The starting design is a 93-residue minibinder set against the biotin carboxyl carrier protein subunit of a bacterial acetyl-CoA carboxylase. Every structure and binding effect described here is a computed prediction, not a measurement.

Target: MSGMPIEVDHRPFTLEYEGSLGGGSQRTTTRTSDSSNKASSPAPSNVPGGVAAQLSGKVLRVEAKVGDTVETGQLLLVLEAMKMENEINAPKDGTVKEVSVTEGAQVSEGEILVILE

Starting design: SDVDRLRAALEKIKPFLEPDVAKLVRKVIKIYASGDGDLAEAKDWLQRTLAKAFAEHGVRVRVRPEEPVSDKQQIKAILIGFAIIAERIRANS

The binder's second and third helices surround the target's Met82 and reach its Gln54 and Leu55. A binder strand pairs with the target strand running from Pro12 to Glu18, while the fourth helix lies over the target's Val8, Phe13, Leu15 and Leu21. Below, residues are the binder's unless marked as the target's.

## Step 1: Two lysines

Q: Would you expect glutamine in place of Lys27 and arginine in place of Lys52 to loosen the hold on the target?

A: No, the predicted hold tightens, and both changes are kept. Gln27 only grazes target Met84, Glu85 and Asn86, which the lysine engaged. Arg52 preserves the salt bridge to target Glu109, and Asp20 gains a hydrogen bond to target Gln54. Neither change can be credited alone.

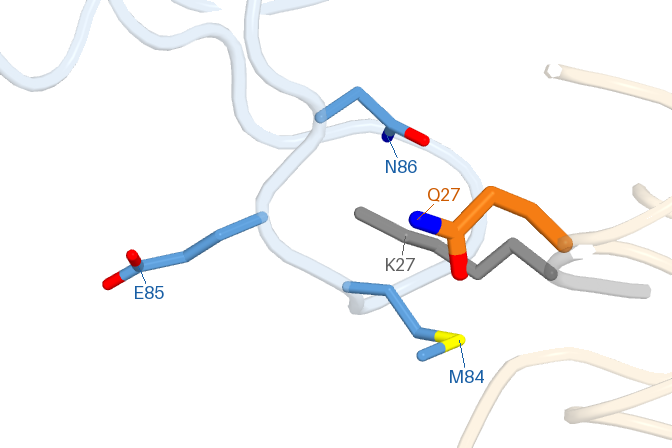
Glutamine in place of Lys27 near target Met84, Glu85 and Asn86, with the old side chain gray, the new orange and target residues blue. Each close-up shows one of several predicted models, with close polar atoms joined by dashes; the text counts only contacts that most of the models share.

## Step 2: Positions 20 and 62

Q: Is predicted binding gained or reduced with methionine in place of Asp20 and glutamine in place of Arg62?

A: Neither; it is about the same, so neither change stays. Met20 trades the hydrogen bond to target Gln54 for added packing on target Ile88. Gln62 loses the salt bridge to target Glu16 but keeps the backbone pairing, suggesting that charge is dispensable.

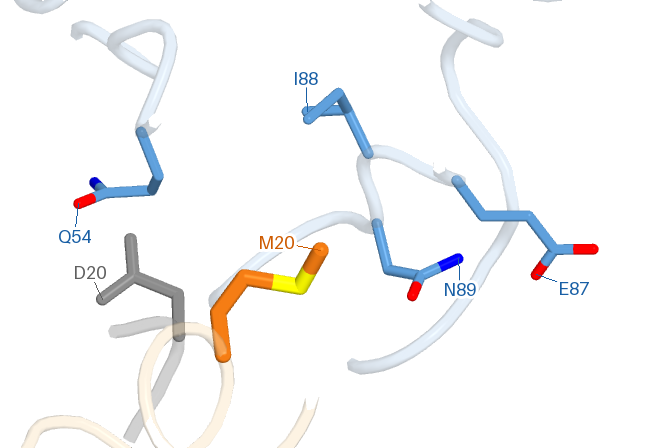
Methionine in place of Asp20, with target Gln54, Ile88 and Asn89.

## Step 3: Helices 2 and 4

Q: What happens to modelled binding with asparagine in place of Asp20, aspartate in place of Val21 and tyrosine in place of Ile84?

A: It improves, and all three carry forward. Asn20 hydrogen-bonds to target Gln54 through its own backbone and also to the backbone of target Asn89. Asp21, like the valine, just brushes target Gln54. Tyr84's larger ring adds target Met4 to the existing contact with target Leu15. Either gain could contribute.

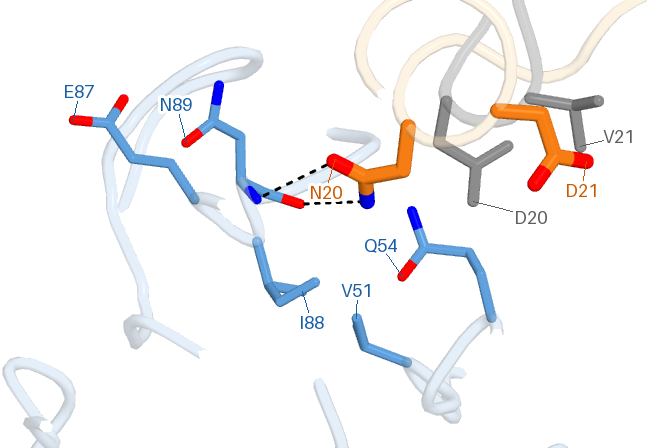
Asparagine in place of Asp20 and aspartate in place of Val21, near target Gln54 and Asn89.

## Step 4: Positions 47, 56 and 87

Q: Tell me if asparagine in place of Gln47, arginine in place of Glu56 and aspartate in place of Glu87 compromise predicted binding.

A: No, it is essentially intact, though the changes are not kept. Positions 47 and 87 have no lasting target contact before or after. Position 56 gives up a backbone hydrogen bond to target Thr29, apparently a minor one.

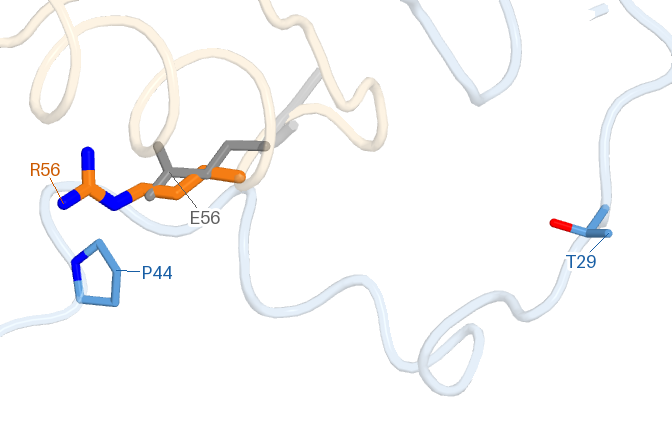
Arginine in place of Glu56, with target Thr29 and Pro44.

## Step 5: Across three helices

Q: Compare the best design so far with a variant carrying glycine in place of Asn20, aspartate in place of Glu41 and tyrosine in place of Ile85: which is predicted to bind more tightly?

A: The best design so far, by a wide margin. The variant has no reliable placement, so explanations are tentative. Glycine removes the side chain that reached target Asn89, aspartate may fall short of target Met82's backbone, and tyrosine may crowd target Leu15 and Tyr17.

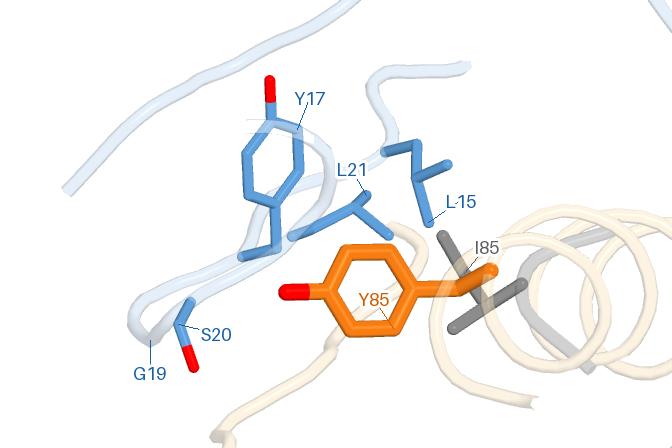
Tyrosine in place of Ile85, with target Leu15, Tyr17 and Leu21.

## Step 6: The strand and helix 4

Q: Would you expect tyrosine in place of Arg64, methionine in place of Ile80 and phenylalanine in place of Tyr84 to loosen the hold?

A: No, the computed hold is roughly unchanged, and nothing is adopted. Tyr64 keeps the backbone pairing with target Thr14 and replaces the salt bridge to target Glu16 with packing and a hydrogen bond. Position 80 loses only a faint contact. Phe84 still covers target Met4 and Leu15, so the hydroxyl seems unnecessary.

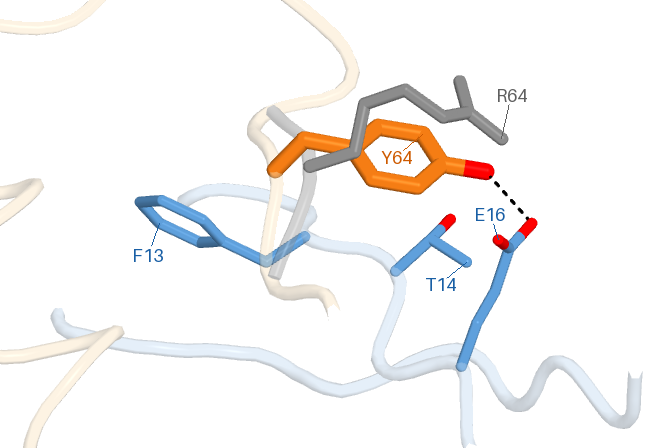
Tyrosine in place of Arg64, with target Phe13, Thr14 and Glu16.

## Step 7: Positions 21 and 42

Q: Is predicted binding gained or reduced with asparagine in place of Asp21 and lysine in place of Ala42?

A: Greatly reduced. Position 21 still only skims target Gln54. Lys42 packs against target Met82 and hydrogen-bonds to its backbone, but Val28 and Ile31 lose that methionine. The long side chain may disturb the pocket around it.

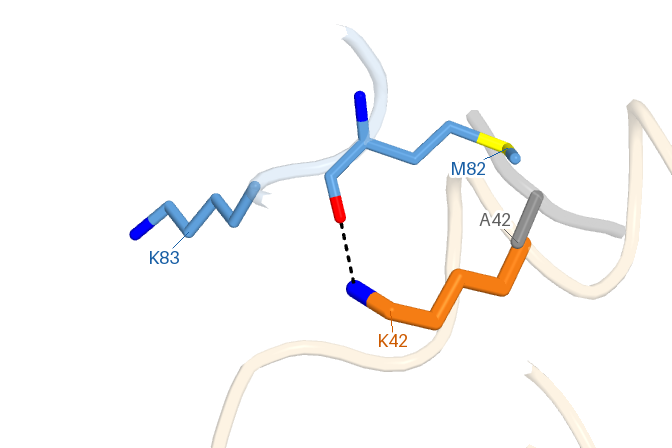
Lysine in place of Ala42, beside target Met82 and Lys83.

## Step 8: Helices 2 and 3

Q: What happens to modelled binding with glutamine in place of Leu24, alanine in place of Gln27 and aspartate in place of Glu41?

A: It gets much weaker, and no dependable arrangement emerges. Leu24 offered a nonpolar surface to target Met82, Gln27 by now hydrogen-bonded to target Glu85 and Asn86, and Glu41 bonded to target Met82's backbone. Losing any of these could be responsible.

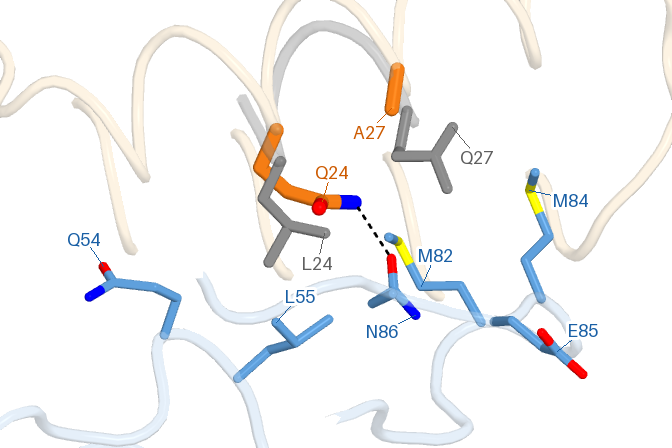
Glutamine in place of Leu24 and alanine in place of Gln27, near target Met82, Glu85 and Asn86.

## Step 9: Beyond the strand

Q: Tell me if aspartate in place of Glu66, arginine in place of Glu67 and valine in place of Ala77 compromise predicted binding.

A: Yes, they do. The shorter Asp66 loses hydrogen bonds to target Pro12 and Thr14. Arg67 puts a positive charge where glutamate paired with target Arg11, and that contact disappears. Val77 still rests on target Val8 and Phe13, so the loop changes look likelier causes.

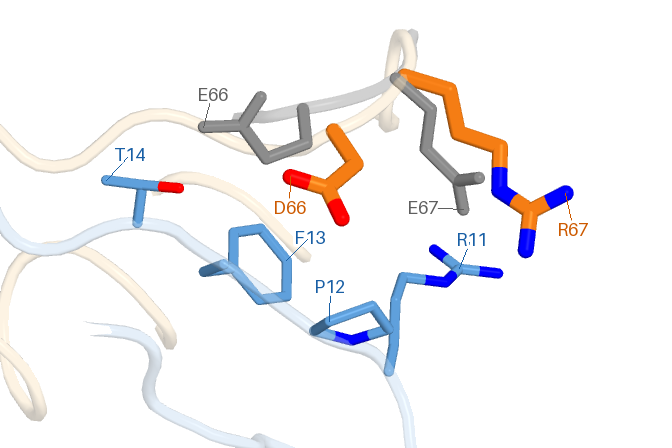
Aspartate in place of Glu66 and arginine in place of Glu67, near target Arg11, Pro12 and Thr14.

## Step 10: Positions 42 and 66

Q: Which is predicted to bind more tightly, the best design so far or a variant with proline in place of Ala42 and tyrosine in place of Glu66?

A: The best design so far, by a large margin. Pro42 presses on target Met82, while Asp38 loses its backbone hydrogen bond there; proline may distort the helix. Tyr66 keeps the pairing with target Pro12 but no longer hydrogen-bonds to target Thr14.

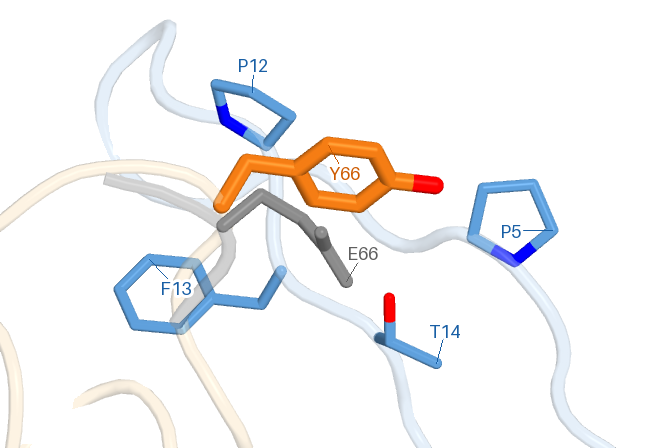
Tyrosine in place of Glu66, with target Pro12, Phe13 and Thr14.

## Step 11: Helix 2 and the strand

Q: Would you expect valine in place of Gln27, methionine in place of Lys30 and glycine in place of Arg64 to loosen the hold?

A: Yes, the predicted hold loosens sharply, leaving the binder's position uncertain. Valine cannot supply glutamine's hydrogen bonds to target Glu85 and Asn86. Glycine removes the bridge to target Glu16 and may make the strand too flexible. Lys30 had no persistent target contact.

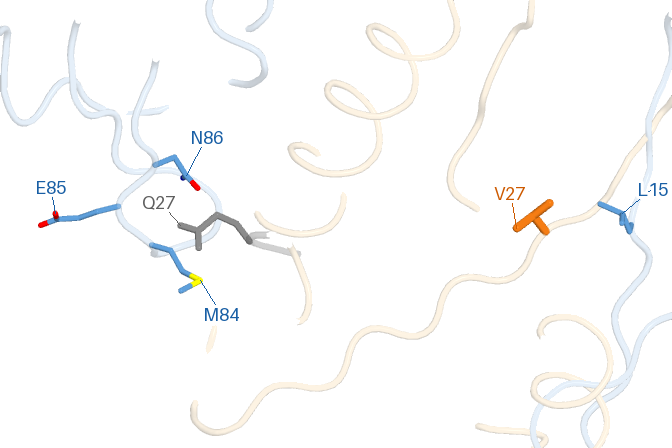
Valine in place of Gln27, overlaid on the earlier design's pose near target Met84, Glu85 and Asn86.

## Step 12: Positions 20, 38 and 62

Q: Is predicted binding gained or reduced with isoleucine in place of Asn20, leucine in place of Asp38 and glutamine in place of Arg62?

A: Much reduced. Ile20 packs on target Gln54 without asparagine's hydrogen bonds, and Lys23 lets go of target Glu87 and Asn89. Leu38 loses the backbone bond to target Met82. Gln62 again drops its salt bridge, but seemed tolerated in step 2, pointing toward the other changes.

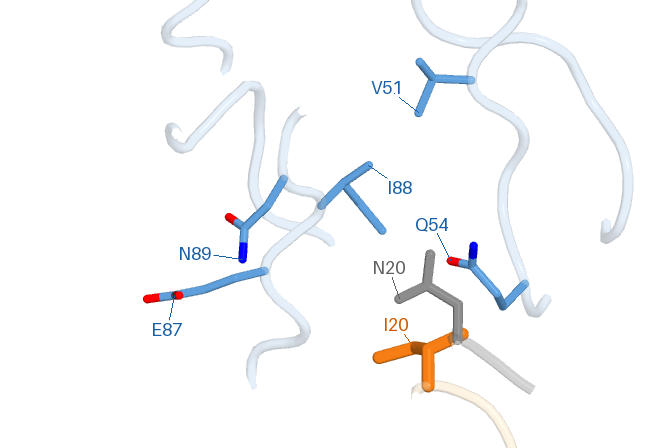
Isoleucine in place of Asn20, with target Gln54, Glu87 and Asn89.

## Step 13: Three acidic residues

Q: What happens to modelled binding with lysine in place of Asp21, aspartate in place of Glu56 and isoleucine in place of Glu67?

A: It weakens greatly. Lys21 gains bonds to target Gln54 and Glu109, but neighbouring Asn20 loses its hydrogen bonds. Asp56 loses target Thr29, and uncharged Ile67 forfeits the salt bridge to target Arg11. The losses apparently outweigh the gains.

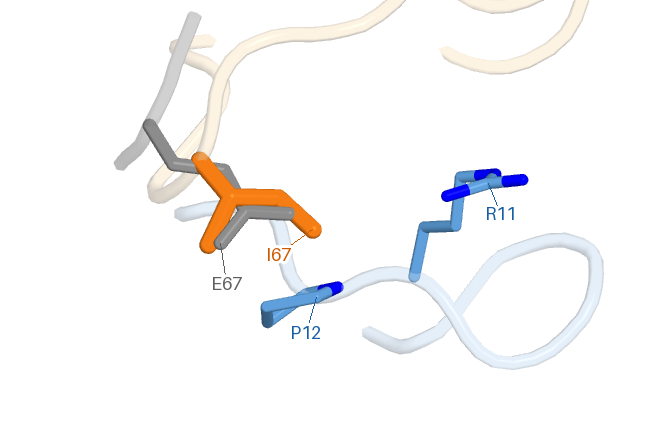
Isoleucine in place of Glu67, beside target Arg11 and Pro12.

## Step 14: Positions 26, 73 and 88

Q: Tell me if glutamate in place of Arg26, threonine in place of Gln73 and leucine in place of Arg88 compromise predicted binding.

A: They don't; they strengthen it, and all three are kept. Where glutamine made only glancing contacts, Thr73 hydrogen-bonds to target Asp9 and packs on target Phe13. Leu88 keeps the contact with target Leu21, plausibly a better nonpolar match. Position 26 stays clear of the target. Their individual shares are unknown.

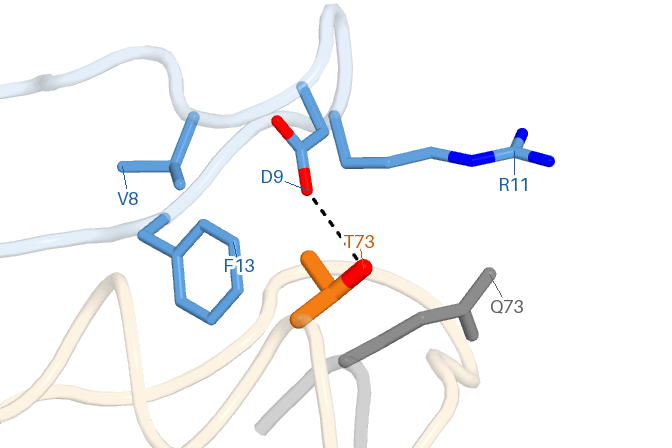
Threonine in place of Gln73, with target Asp9, Arg11 and Phe13.

## Step 15: Helices 1 and 2

Q: Which is predicted to bind more tightly, the best design so far or a variant with serine in place of Asp2 and valine in place of Leu24?

A: The best design so far. Ser2 removes a negative charge near target Asp9, which ought to help. However, the shorter Val24 gains target Leu55 while losing target Met82 and Asn86, and Asn20 and Gln27 lose hydrogen bonds. Leucine's reach probably matters.

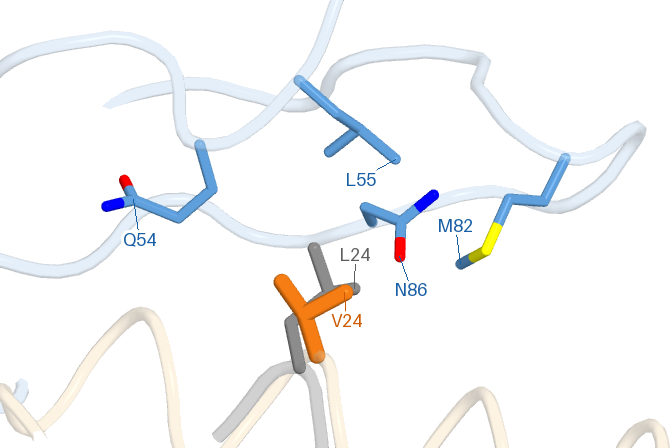
Valine in place of Leu24, with target Gln54, Leu55, Met82 and Asn86.

## Step 16: Along helix 4

Q: Would you expect asparagine in place of Lys76, alanine in place of Ile89 and phenylalanine in place of Asn92 to loosen the hold?

A: No, the computed hold is about the same, and the changes are set aside. Asn76 swaps the salt bridge to target Asp9 for a hydrogen bond. Ala89 largely withdraws from target Leu21 while Phe92 settles against it, perhaps compensating.

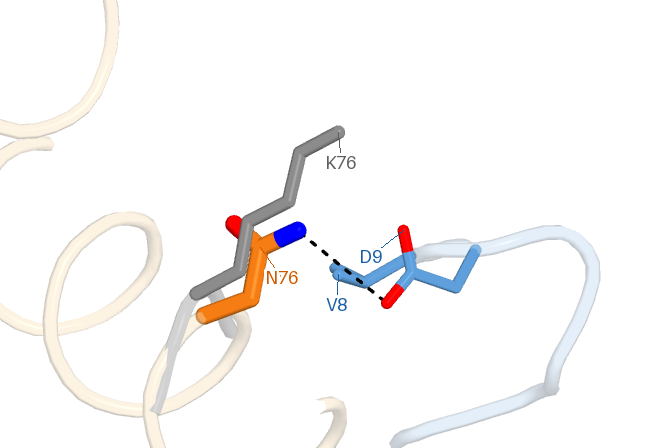
Asparagine in place of Lys76, beside target Val8 and Asp9.

## Step 17: Positions 20 and 76

Q: Is predicted binding gained or reduced with glutamine in place of Asn20 and serine in place of Lys76?

A: Reduced. The longer Gln20 loses the hydrogen bonds to target Gln54 and Asn89, and Lys23 and Leu24 shed packing contacts. Ser76 scarcely reaches target Val8 and Asp9, which both lysine and asparagine engaged. Either change could account for the decline.

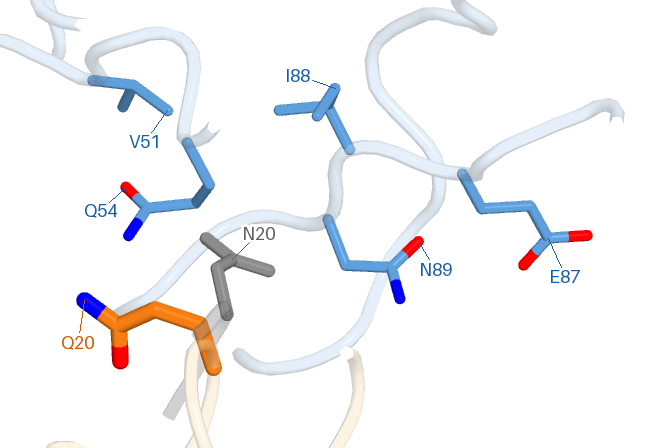
Glutamine in place of Asn20, with target Gln54, Glu87 and Asn89.

## Step 18: Positions 20, 41 and 74

Q: What happens to modelled binding with glutamine in place of Asn20, tyrosine in place of Glu41 and valine in place of Gln74?

A: It gets far weaker. Gln20 bonds to target Glu87's backbone instead of asparagine's partners. Tyr41 reaches target Leu55, Ser56 and Glu109 but gives up the hydrogen bond to target Met82. Val74 adds packing on target Phe13. The new contacts seemingly cannot make up for those displaced.

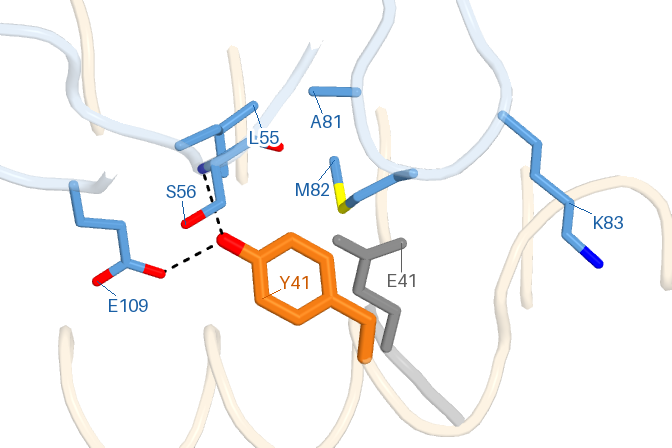
Tyrosine in place of Glu41, with target Leu55, Ser56, Met82 and Glu109.

## What this target wants

The best design overall comes from step 14 and includes the changes from steps 1 and 3. It is predicted to bind far better than the start, with a confidently modelled interface.

Final design: SDVDRLRAALEKIKPFLEPNDAKLVEQVIKIYASGDGDLAEAKDWLQRTLARAFAEHGVRVRVRPEEPVSDKTQIKAILIGFAYIAELIRANS

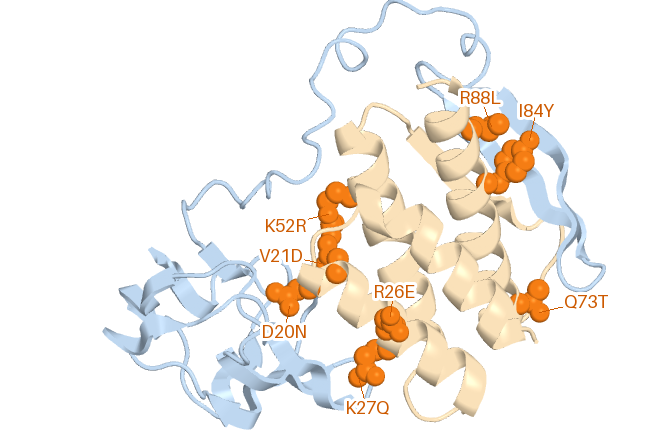
The final complex, with the target pale blue, the binder pale orange and side chains that differ from the start as orange spheres.

Because changes came in groups, single-position preferences are inferences. Around target Met82, the predictions favor nonpolar Leu24, Val28 and Ile31, hydrogen bonds from Asp38 and Glu41, and a small alanine at 42. Nearby, they favor Asn20 and Gln27 as polar partners for the target's Glu85 to Asn89 stretch, with Trp45 against target Leu55 and arginines at 48 and 52 facing target Glu109.

Along the paired strand, backbone hydrogen bonds seem more important than charge at 62 or 64, while the following loop favors glutamates at 66 and 67. On helix 4, the predictions favor Thr73 and a polar side chain at 76 long enough to reach target Asp9, an aromatic ring at 84, and nonpolar Ile85 and Leu88 against target Leu15 and Leu21.

They disfavor crowding target Met82, shortening Leu24 or Glu41, removing the polar side chain at 27, putting glycine in the strand, and giving up the negative charge opposite target Arg11.